# Designing a minibinder for a DUF4870 domain-containing protein

The target is a DUF4870 domain-containing protein from a Chloroflexota bacterium.

Target sequence: MENKSELIEQLQSLIAIKILHAIALSFSFLYGPLTGLAWIIICLKNKKFEWDASTNTINFTALVVFLVLVWTKRLLDKKIETIKSKLAG

Starting binder: DIIEIAHIVFSKVGPPFLGVAFELLEIVKNAENVEELIEIAEKVDTIEYKYFIIMFKEFFKLIEEEAEEEEEEEEEEEEED

Backbone model:
């Protein structure tokens, strides 16, 4: 039987992490998927592929970060649900 | 420049979003029961989605405005020649 106060502290910490994670996820969304979509649309409209190494490096890095953060969001939410279940009994 | 537009959106939307996020962090620190914590977790998901929509709308609005300005400049140059 786990201590209820300890479970509440764990839940409190996980939700704080979830908020910080949401900040990182939102900014990676801006520089990854949104920027990448805009670049693709412009390339398609111009029917011309123009590669800018610095811009595309930032975009690919942010896309990778975004995908990792989406995956870790799933893991974080699962941990939160596990603690909620333990608290419910 | 797409990256420049991303910086503009970041500077417009970032501060309000961070303000809300830090407010939620303080509420989490002061939460006294499980019900408050669960409510905050749901609000985080809602706020995250809301700001995705805001960022999407603002970003593509600025892209469309920049494209329109470029067309107007080209038309003015042709008329002056």
């Amino acid at each position: 039987m786990e201590n209820k106060s300890e479970l509440i502290e764990q839940l409190q910490s996980l939700i704080a992490i979830k908020i910080l994670h949401a900040i990182a996820l939102s900014f990676s969304f801006l520089y990854g998927p949104l920027t990448g979509l805009a670049w693709i649309i412009i390339c398609l409209k111009n029917k011309k592929f123009e590669w800018d190494a610095s811009t595309n490096t930032i975009n690919f890095t942010a896309l990778v970060v975004f995908l990792v953060l989406v995956w870790t969001k799933r893991l974080l939410d699962k941990k939160i649900e596990t603690i909620k279940s333990k608290l419910a009994g | 420049d797409i990256i420049e537009i991303a910086h503009i959106v970041f500077s417009k939307v970032g501060p309000p979003f961070l303000g809300v996020a830090f407010e939620l962090l303080e509420i989490v620190k002061n939460a006294e029961n499980v019900e408050e914590l669960i409510e905050i977790a749901e609000k985080v998901d809602t706020i995250e989605y809301k700001y995705f929509i805001i960022m999407f709308k603002e970003f593509f609005k600025l892209i469309e405005e920049e494209a329109e300005e470029e067309e107007e400049e080209e038309e003015e140059e042709e008329e002056e020649d």

Structures and outcomes here are computed, not measured, with each mutation's effect inferred from how a predicted interface scores.

## Candidate 1: I2Y, I38Q, V44M, E48I

Problem: How do a tyrosine in binder helix 1 and three mutations in helix 2 compare with the start?

Solution: They are predicted to diminish binding, so the start remains the running best. Y2 keeps target W39 and I42 but loses T35 and A38, suggesting that the ring fits less well than isoleucine. Uncharged I48 gives up a salt bridge to target K73, and M44 trades target K18 for A22.

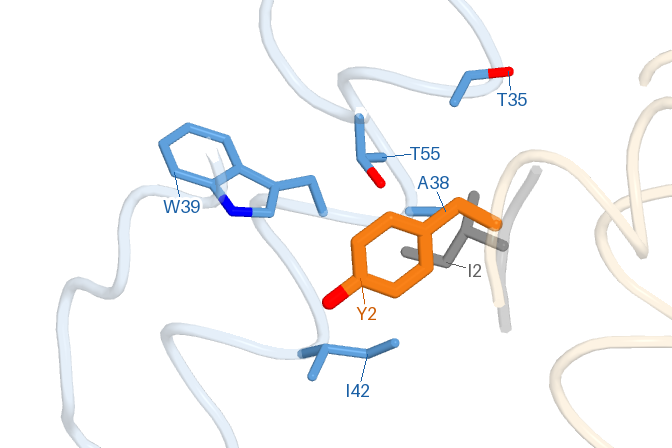
I2Y beside target T35, A38, W39 and I42, with the old side chain gray, the new one orange and target residues blue. Only one of the repeated predictions is pictured each time, with dashes for its possible hydrogen bonds; some don't hold up in repeat predictions, and the text doesn't count them.

## Candidate 2: A6G, L24M, F52L, M55I

Problem: What follows from changing two nonpolar residues in each binder helix?

Solution: The modelled interaction is about the same, and the running best stands. L52 preserves packing on target L25, S26 and F29, so an aromatic ring seems optional there. I55 exchanges target F27 for L30, while G6 only grazes target Y31.

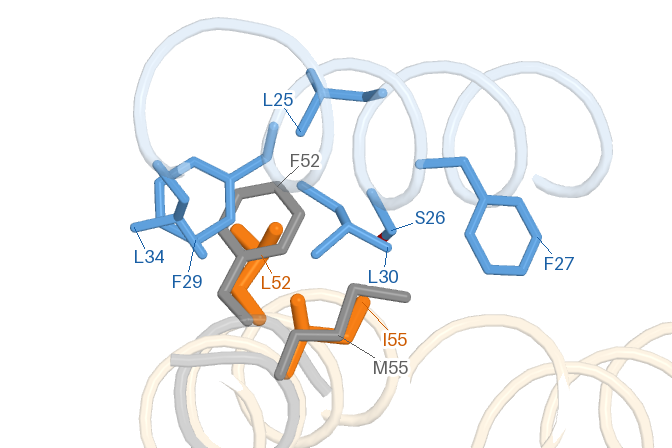
M55I and F52L near target L25, S26, F27, F29 and L30.

## Candidate 3: A6K, I38V, D45V

Problem: What happens when binder helix 1 gains a lysine and helix 2 two valines?

Solution: The combination is expected to hurt and is dropped. V45 cannot form aspartate's salt bridges to target K18 and K73. K6 still meets target Y31, but binder I2 and I3 lose target T35 and T55, respectively, perhaps displaced by the longer side chain.

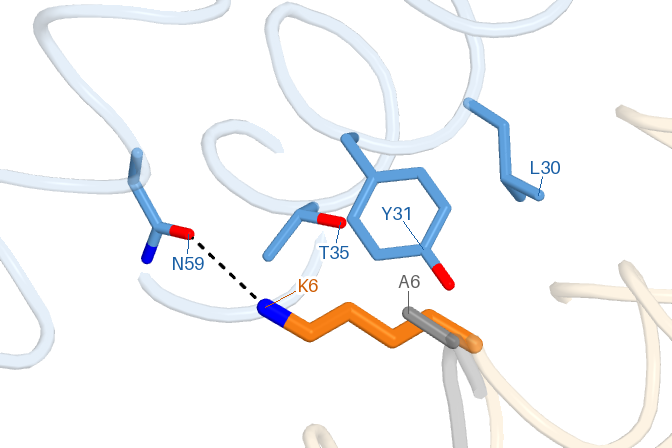
A6K beside target L30, Y31 and T35.

## Candidate 4: K29M, A41V, E72A

Problem: Do three more hydrophobic binder residues make a difference?

Solution: Predicted binding is essentially unchanged, and none is kept. M29 retains the hydrogen bond to target Q12, which uses the binder's backbone. V41 touches target I15 and K18 just as alanine does, and binder position 72 makes no lasting contact.

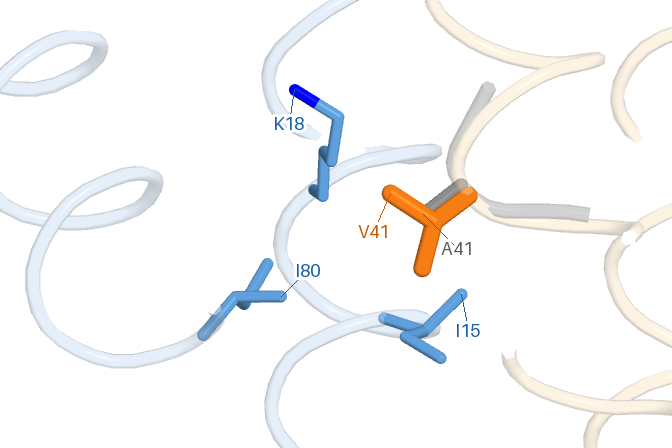
A41V among target I15, K18 and I80.

## Candidate 5: I3M, A6I, F17L, E48Y

Problem: How does the binder fare with three aliphatic replacements in helix 1 and a tyrosine in helix 2?

Solution: It is inferior by the score and is set aside. L17 largely loses the ring's packing on target A22, I23, S26 and F27. I6 adds target L30 and T35, but binder H7 loses its hydrogen bond to target Y31 and binder I2 leaves T35, suggesting crowding. Y48 packs on target K73 without a salt bridge.

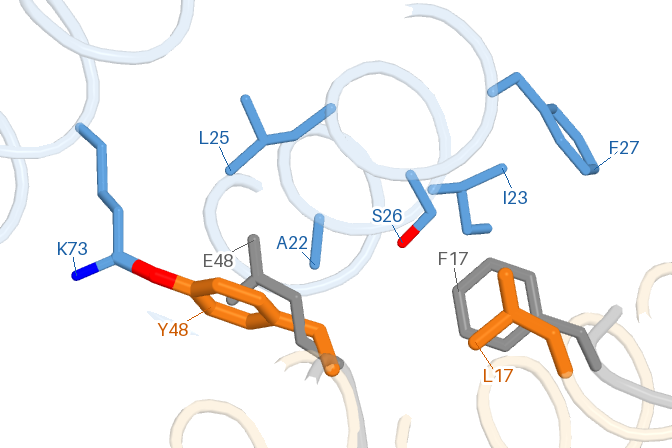
E48Y and F17L near target A22, I23, S26, F27 and K73.

## Candidate 6: A6I, F17H, L25Y, E48L

Problem: What if binder A6I comes with two polar rings in helix 1 and a leucine in helix 2?

Solution: The modelled interaction gets weaker, leaving the running best in place. H17 hydrogen-bonds to target S26 but packs only on I23, so a polar bond may not replace broad ring contact. Y25 loses target I19, L48 cannot pair its charge with target K73, and binder I2 again leaves target T35.

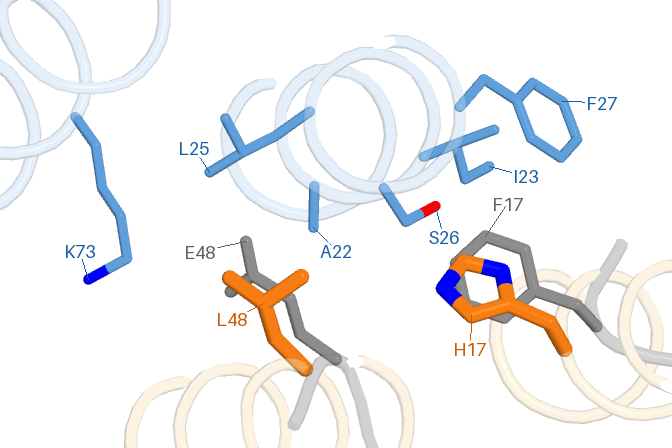
F17H and E48L near target I23, S26, F27 and K73.

## Candidate 7: L24F, D45P, E48R, F59I

Problem: What comes of replacing two acids in binder helix 2 and two hydrophobic residues?

Solution: The score shows no clear change, and nothing carries forward. The salt bridges to target K18 and K73 disappear, R48 brings a like charge near K73, and I59 keeps only target L34. The contacts do not explain this tolerance, but those bridges appear dispensable here.

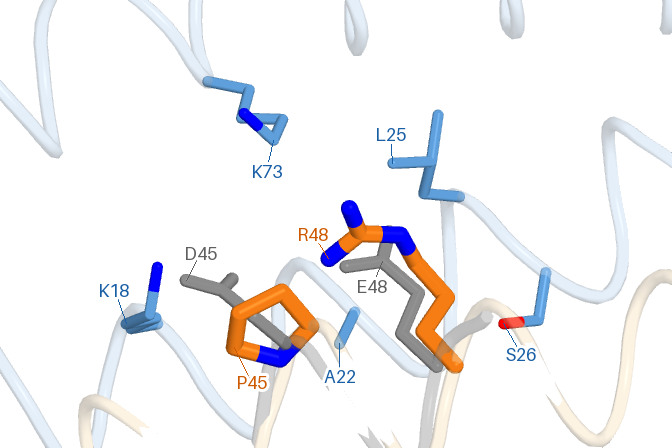
E48R and D45P near target K18, L25 and K73.

## Candidate 8: H7N, I38E, F52M, E66Y

Problem: How do an amide in binder helix 1 and three mutations along helix 2 fare?

Solution: They are expected neither to help nor to hurt, and are not kept. N7 preserves the hydrogen bond to target Y31, and flexible M52 still covers target S26 and F29. E38 packs on target K84 without forming a salt bridge, while Y66 has no stable partner.

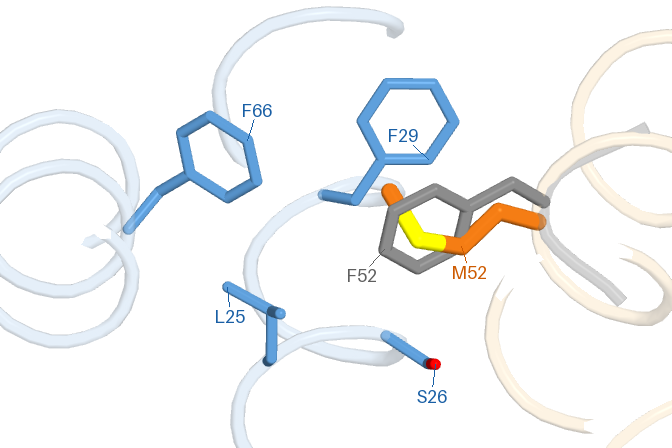
F52M beside target L25, S26, F29 and F66.

## Candidate 9: G14A, I38D, M55I

Problem: What does a methyl group in binder helix 1 do alongside an aspartate and an isoleucine in helix 2?

Solution: The trio is predicted to boost binding and becomes the running best. A14 packs on target F27, which glycine scarcely reaches, and alanine also favors helices. D38 adds a salt bridge to target K84. I55 keeps target S26 and F27 while adding L30. Each could contribute, though M55I also appears in the neutral candidate 2.

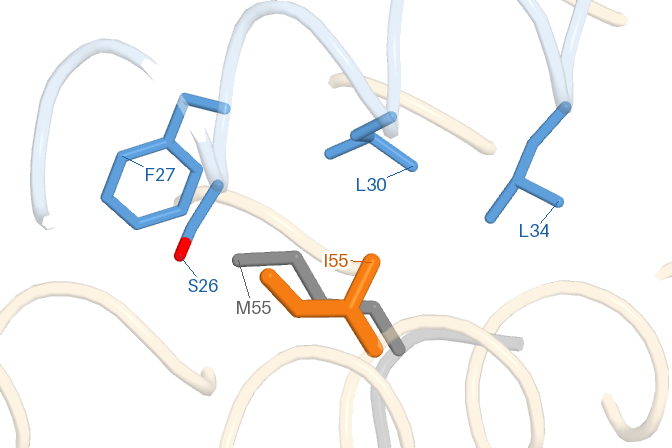
M55I against target S26, F27 and L30.

## Candidate 10: F17Y, F59Y, F60A

Problem: What if two binder phenylalanines gain hydroxyls and a third, in helix 2, loses its ring?

Solution: The modelled interaction holds level, so candidate 9 remains the running best. Y17 keeps its packing and hydrogen-bonds to target S26 and the backbone of A22. Y59 preserves its contacts, A60 gives up only glancing ones, and binder I2 loses target A38 and I42. Gains and losses may cancel.

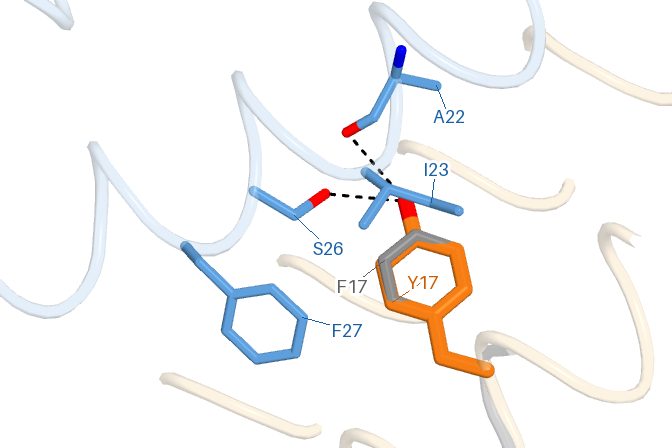
F17Y beside target A22, I23, S26 and F27.

## Candidate 11: I3L, F17Y, A41S, F52M

Problem: How does binder F17Y fare with a leucine in helix 1 and a serine and methionine in helix 2?

Solution: This candidate is superior by the score, and all four mutations join the running best. Y17 again combines ring packing with hydrogen bonds to target A22 and S26. S41 adds a hydrogen bond to target K18, L3 shifts from target T55 to Y31 and I58, and M52 sheds target L25 and F66. Since F17Y and F52M each appear in neutral candidates, neither can claim the gain alone.

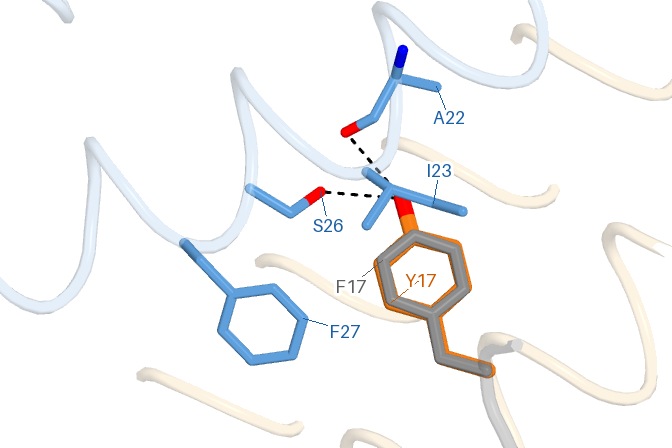
F17Y among target A22, I23, S26 and F27.

## Candidate 12: I2P, H7N, V28A, A31T

Problem: What follows from mutating both ends of binder helix 1 and the adjoining loop?

Solution: These mutations are predicted to diminish binding and are discarded. P2 loses target T35, while N7 and A28 keep their hydrogen bonds but stop packing on target Y31 and Q12, respectively. T31 retains its backbone bond to target Q12. Thinner packing is a plausible cause.

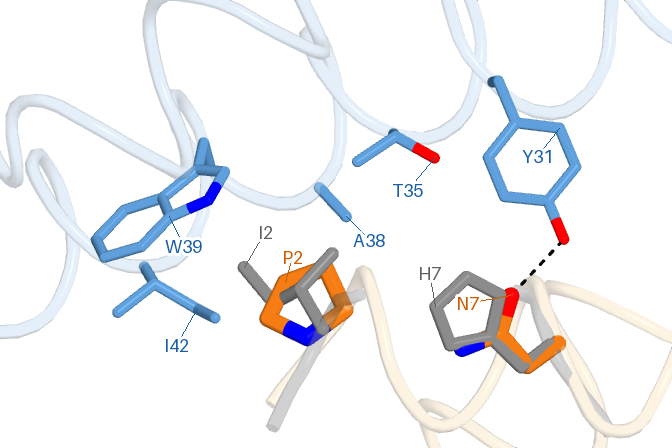
I2P and H7N near target Y31, T35, A38, W39 and I42.

## Candidate 13: V13R, A21G, L24M, V28F

Problem: How does binder helix 1 respond to arginine, glycine, methionine and phenylalanine?

Solution: The modelled interaction gets much weaker, and the running best stays. R13, G21 and M24 only brush target F27, I23 and I19, respectively, although F28 adds target A16. Charge beside a hydrophobic patch and a helix-loosening glycine are likely liabilities; L24M is tolerated in candidate 2.

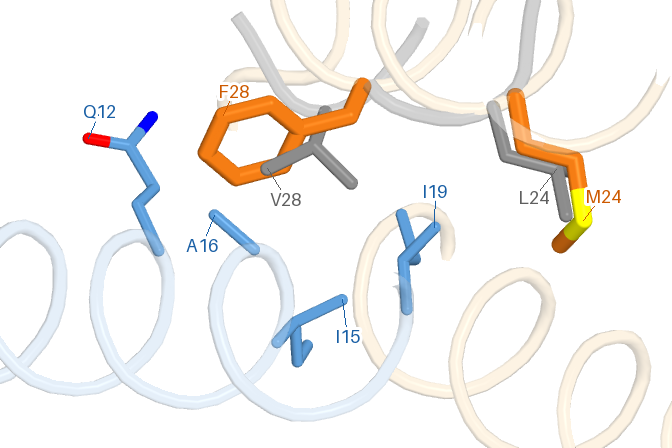
V28F and L24M near target Q12, I15, A16 and I19.

## Candidate 14: A6I, A21M, L24W, I55Q

Problem: What about three larger residues in binder helix 1 and an amide in helix 2?

Solution: The set is expected to hurt severely and is dropped. Q55 trades packing on target S26, F27 and L30 for a hydrogen bond to the S26 backbone, probably a poor exchange on this hydrophobic surface. M21 reaches target I19, but W24 nearly loses it. With I6 present, binder I2 loses target T35 and A38.

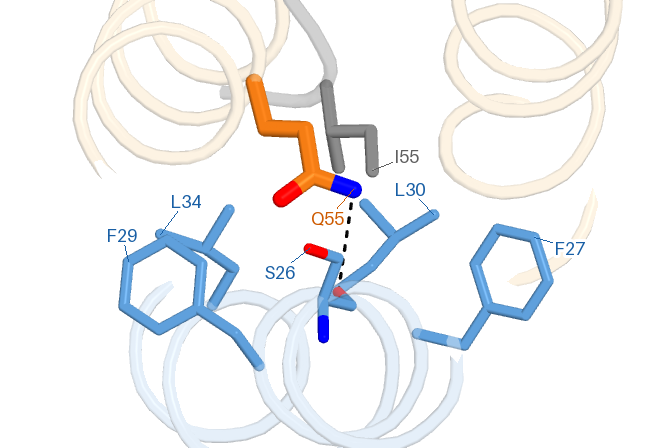
I55Q beside target S26, F27 and L30.

## Candidate 15: N33S, F59Y, E68A

Problem: Do a serine in the binder's loop and two mutations late in helix 2 matter?

Solution: Predicted binding stays about level, and none is adopted. Binder positions 33 and 68 have no persistent target contacts. Y59 matches phenylalanine's packing on target L30, L34, T35 and A38, suggesting room for the hydroxyl.

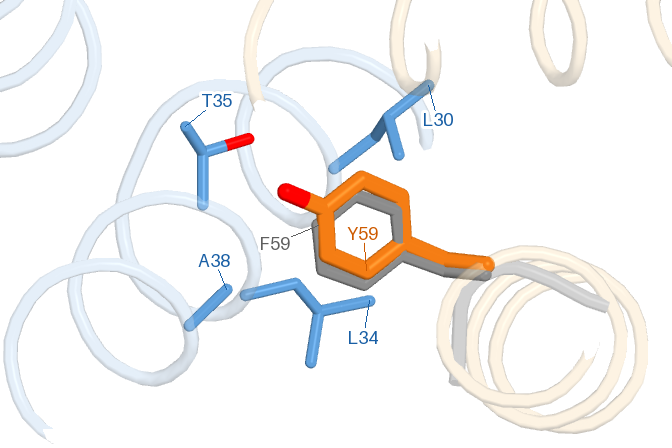
F59Y against target L30, L34, T35 and A38.

## Candidate 16: I2P, D38E, E48Q, F60A

Problem: How does binder I2P fare with three mutations in helix 2?

Solution: The result is inferior by the score and is not retained. P2 again lacks target T35, Q48 loses target L25 and the K73 salt bridge, and A60 abandons target L34 and L37. E38 keeps its bridge to target K84, so the cost probably lies elsewhere.

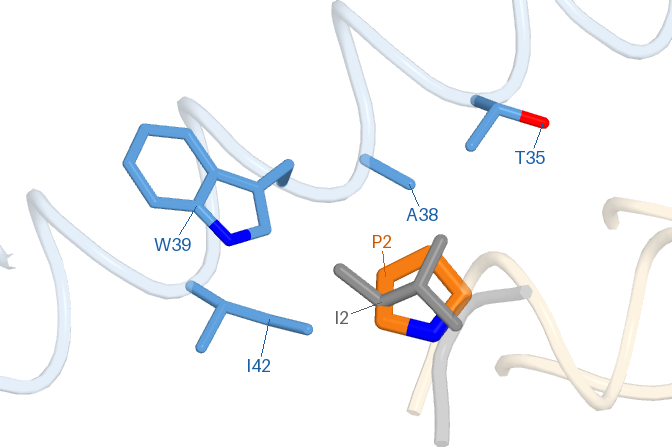
I2P beside target T35, A38, W39 and I42.

## Candidate 17: I2P, D38E, F59Y

Problem: What if binder I2P and D38E are joined by a tyrosine in helix 2?

Solution: The modelled interaction weakens, and the running best is unchanged. Both P2 and Y59 lose target T35, and this time E38 forms no salt bridge to target K84. All three candidates carrying I2P fall behind, implicating proline without isolating it.

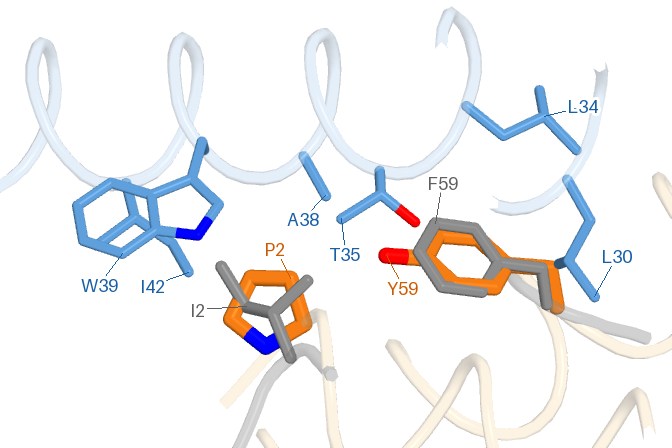
F59Y and I2P near target L30, L34, T35, A38 and W39.

## Candidate 18: F56W, F59E, F60L, A67M

Problem: What happens when three phenylalanines and an alanine in binder helix 2 are replaced?

Solution: The score is comparable, so the running best stands. W56 holds target L34, while E59 keeps target L30 and L34 and hydrogen-bonds to the T35 backbone. L60 loses its contacts, but M67 reaches target K45. This stretch appears tolerant, though its changes may offset one another.

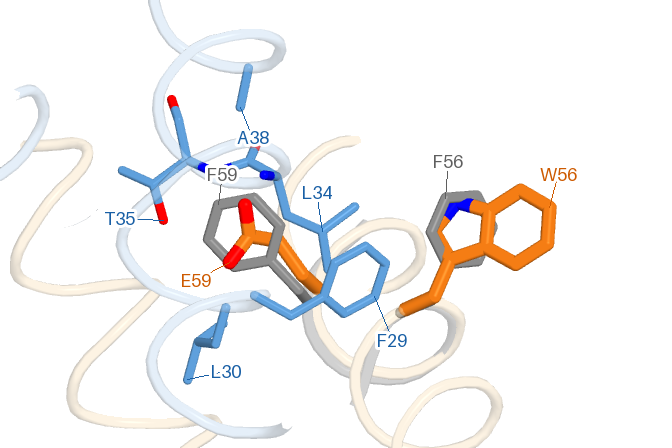
F59E and F56W near target L30, L34, T35 and A38.

## What the predictions favor

Candidate 11 is the best overall, carrying I3L, G14A, F17Y, I38D, A41S, F52M and M55I. It is superior to the start by the score, with a confidently predicted interface.

Final binder: DILEIAHIVFSKVAPPYLGVAFELLEIVKNAENVEELDEISEKVDTIEYKYMIIIFKEFFKLIEEEAEEEEEEEEEEEEED

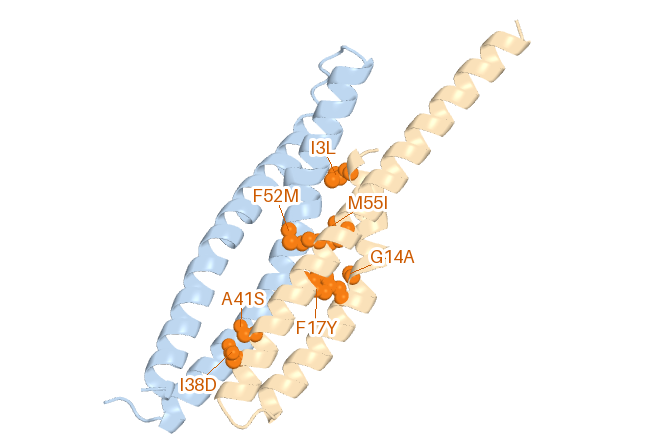
The final complex, with the target pale blue, the binder pale orange and side chains that differ from the start as orange spheres.

The predictions favor close hydrophobic packing along both binder helices. In helix 1, that means isoleucine at 2 against target T35, A38, W39 and I42, a small residue at 6, and nonpolar residues at 13, 14, 21 and 24 over target F27, I23 and I19. Position 17 suits a large aromatic ring, with tyrosine adding hydrogen bonds to target A22 and S26. In helix 2, positions 52 and 55 suit nonpolar side chains around target S26, F27, F29 and L30, while 56, 59 and 60 appear more forgiving.

The favored design also meets the target's lysines with polar groups: binder D38 with K84, S41 with K18, and D45 and E48 with K73, although these last two can be replaced without a clear predicted cost in one combination.

The predictions argue against proline or tyrosine at binder position 2, bulk at 6, smaller residues at 17, arginine at 13, glycine at 21 and glutamine at 55. Because every candidate changes several residues, each of these preferences remains an inference.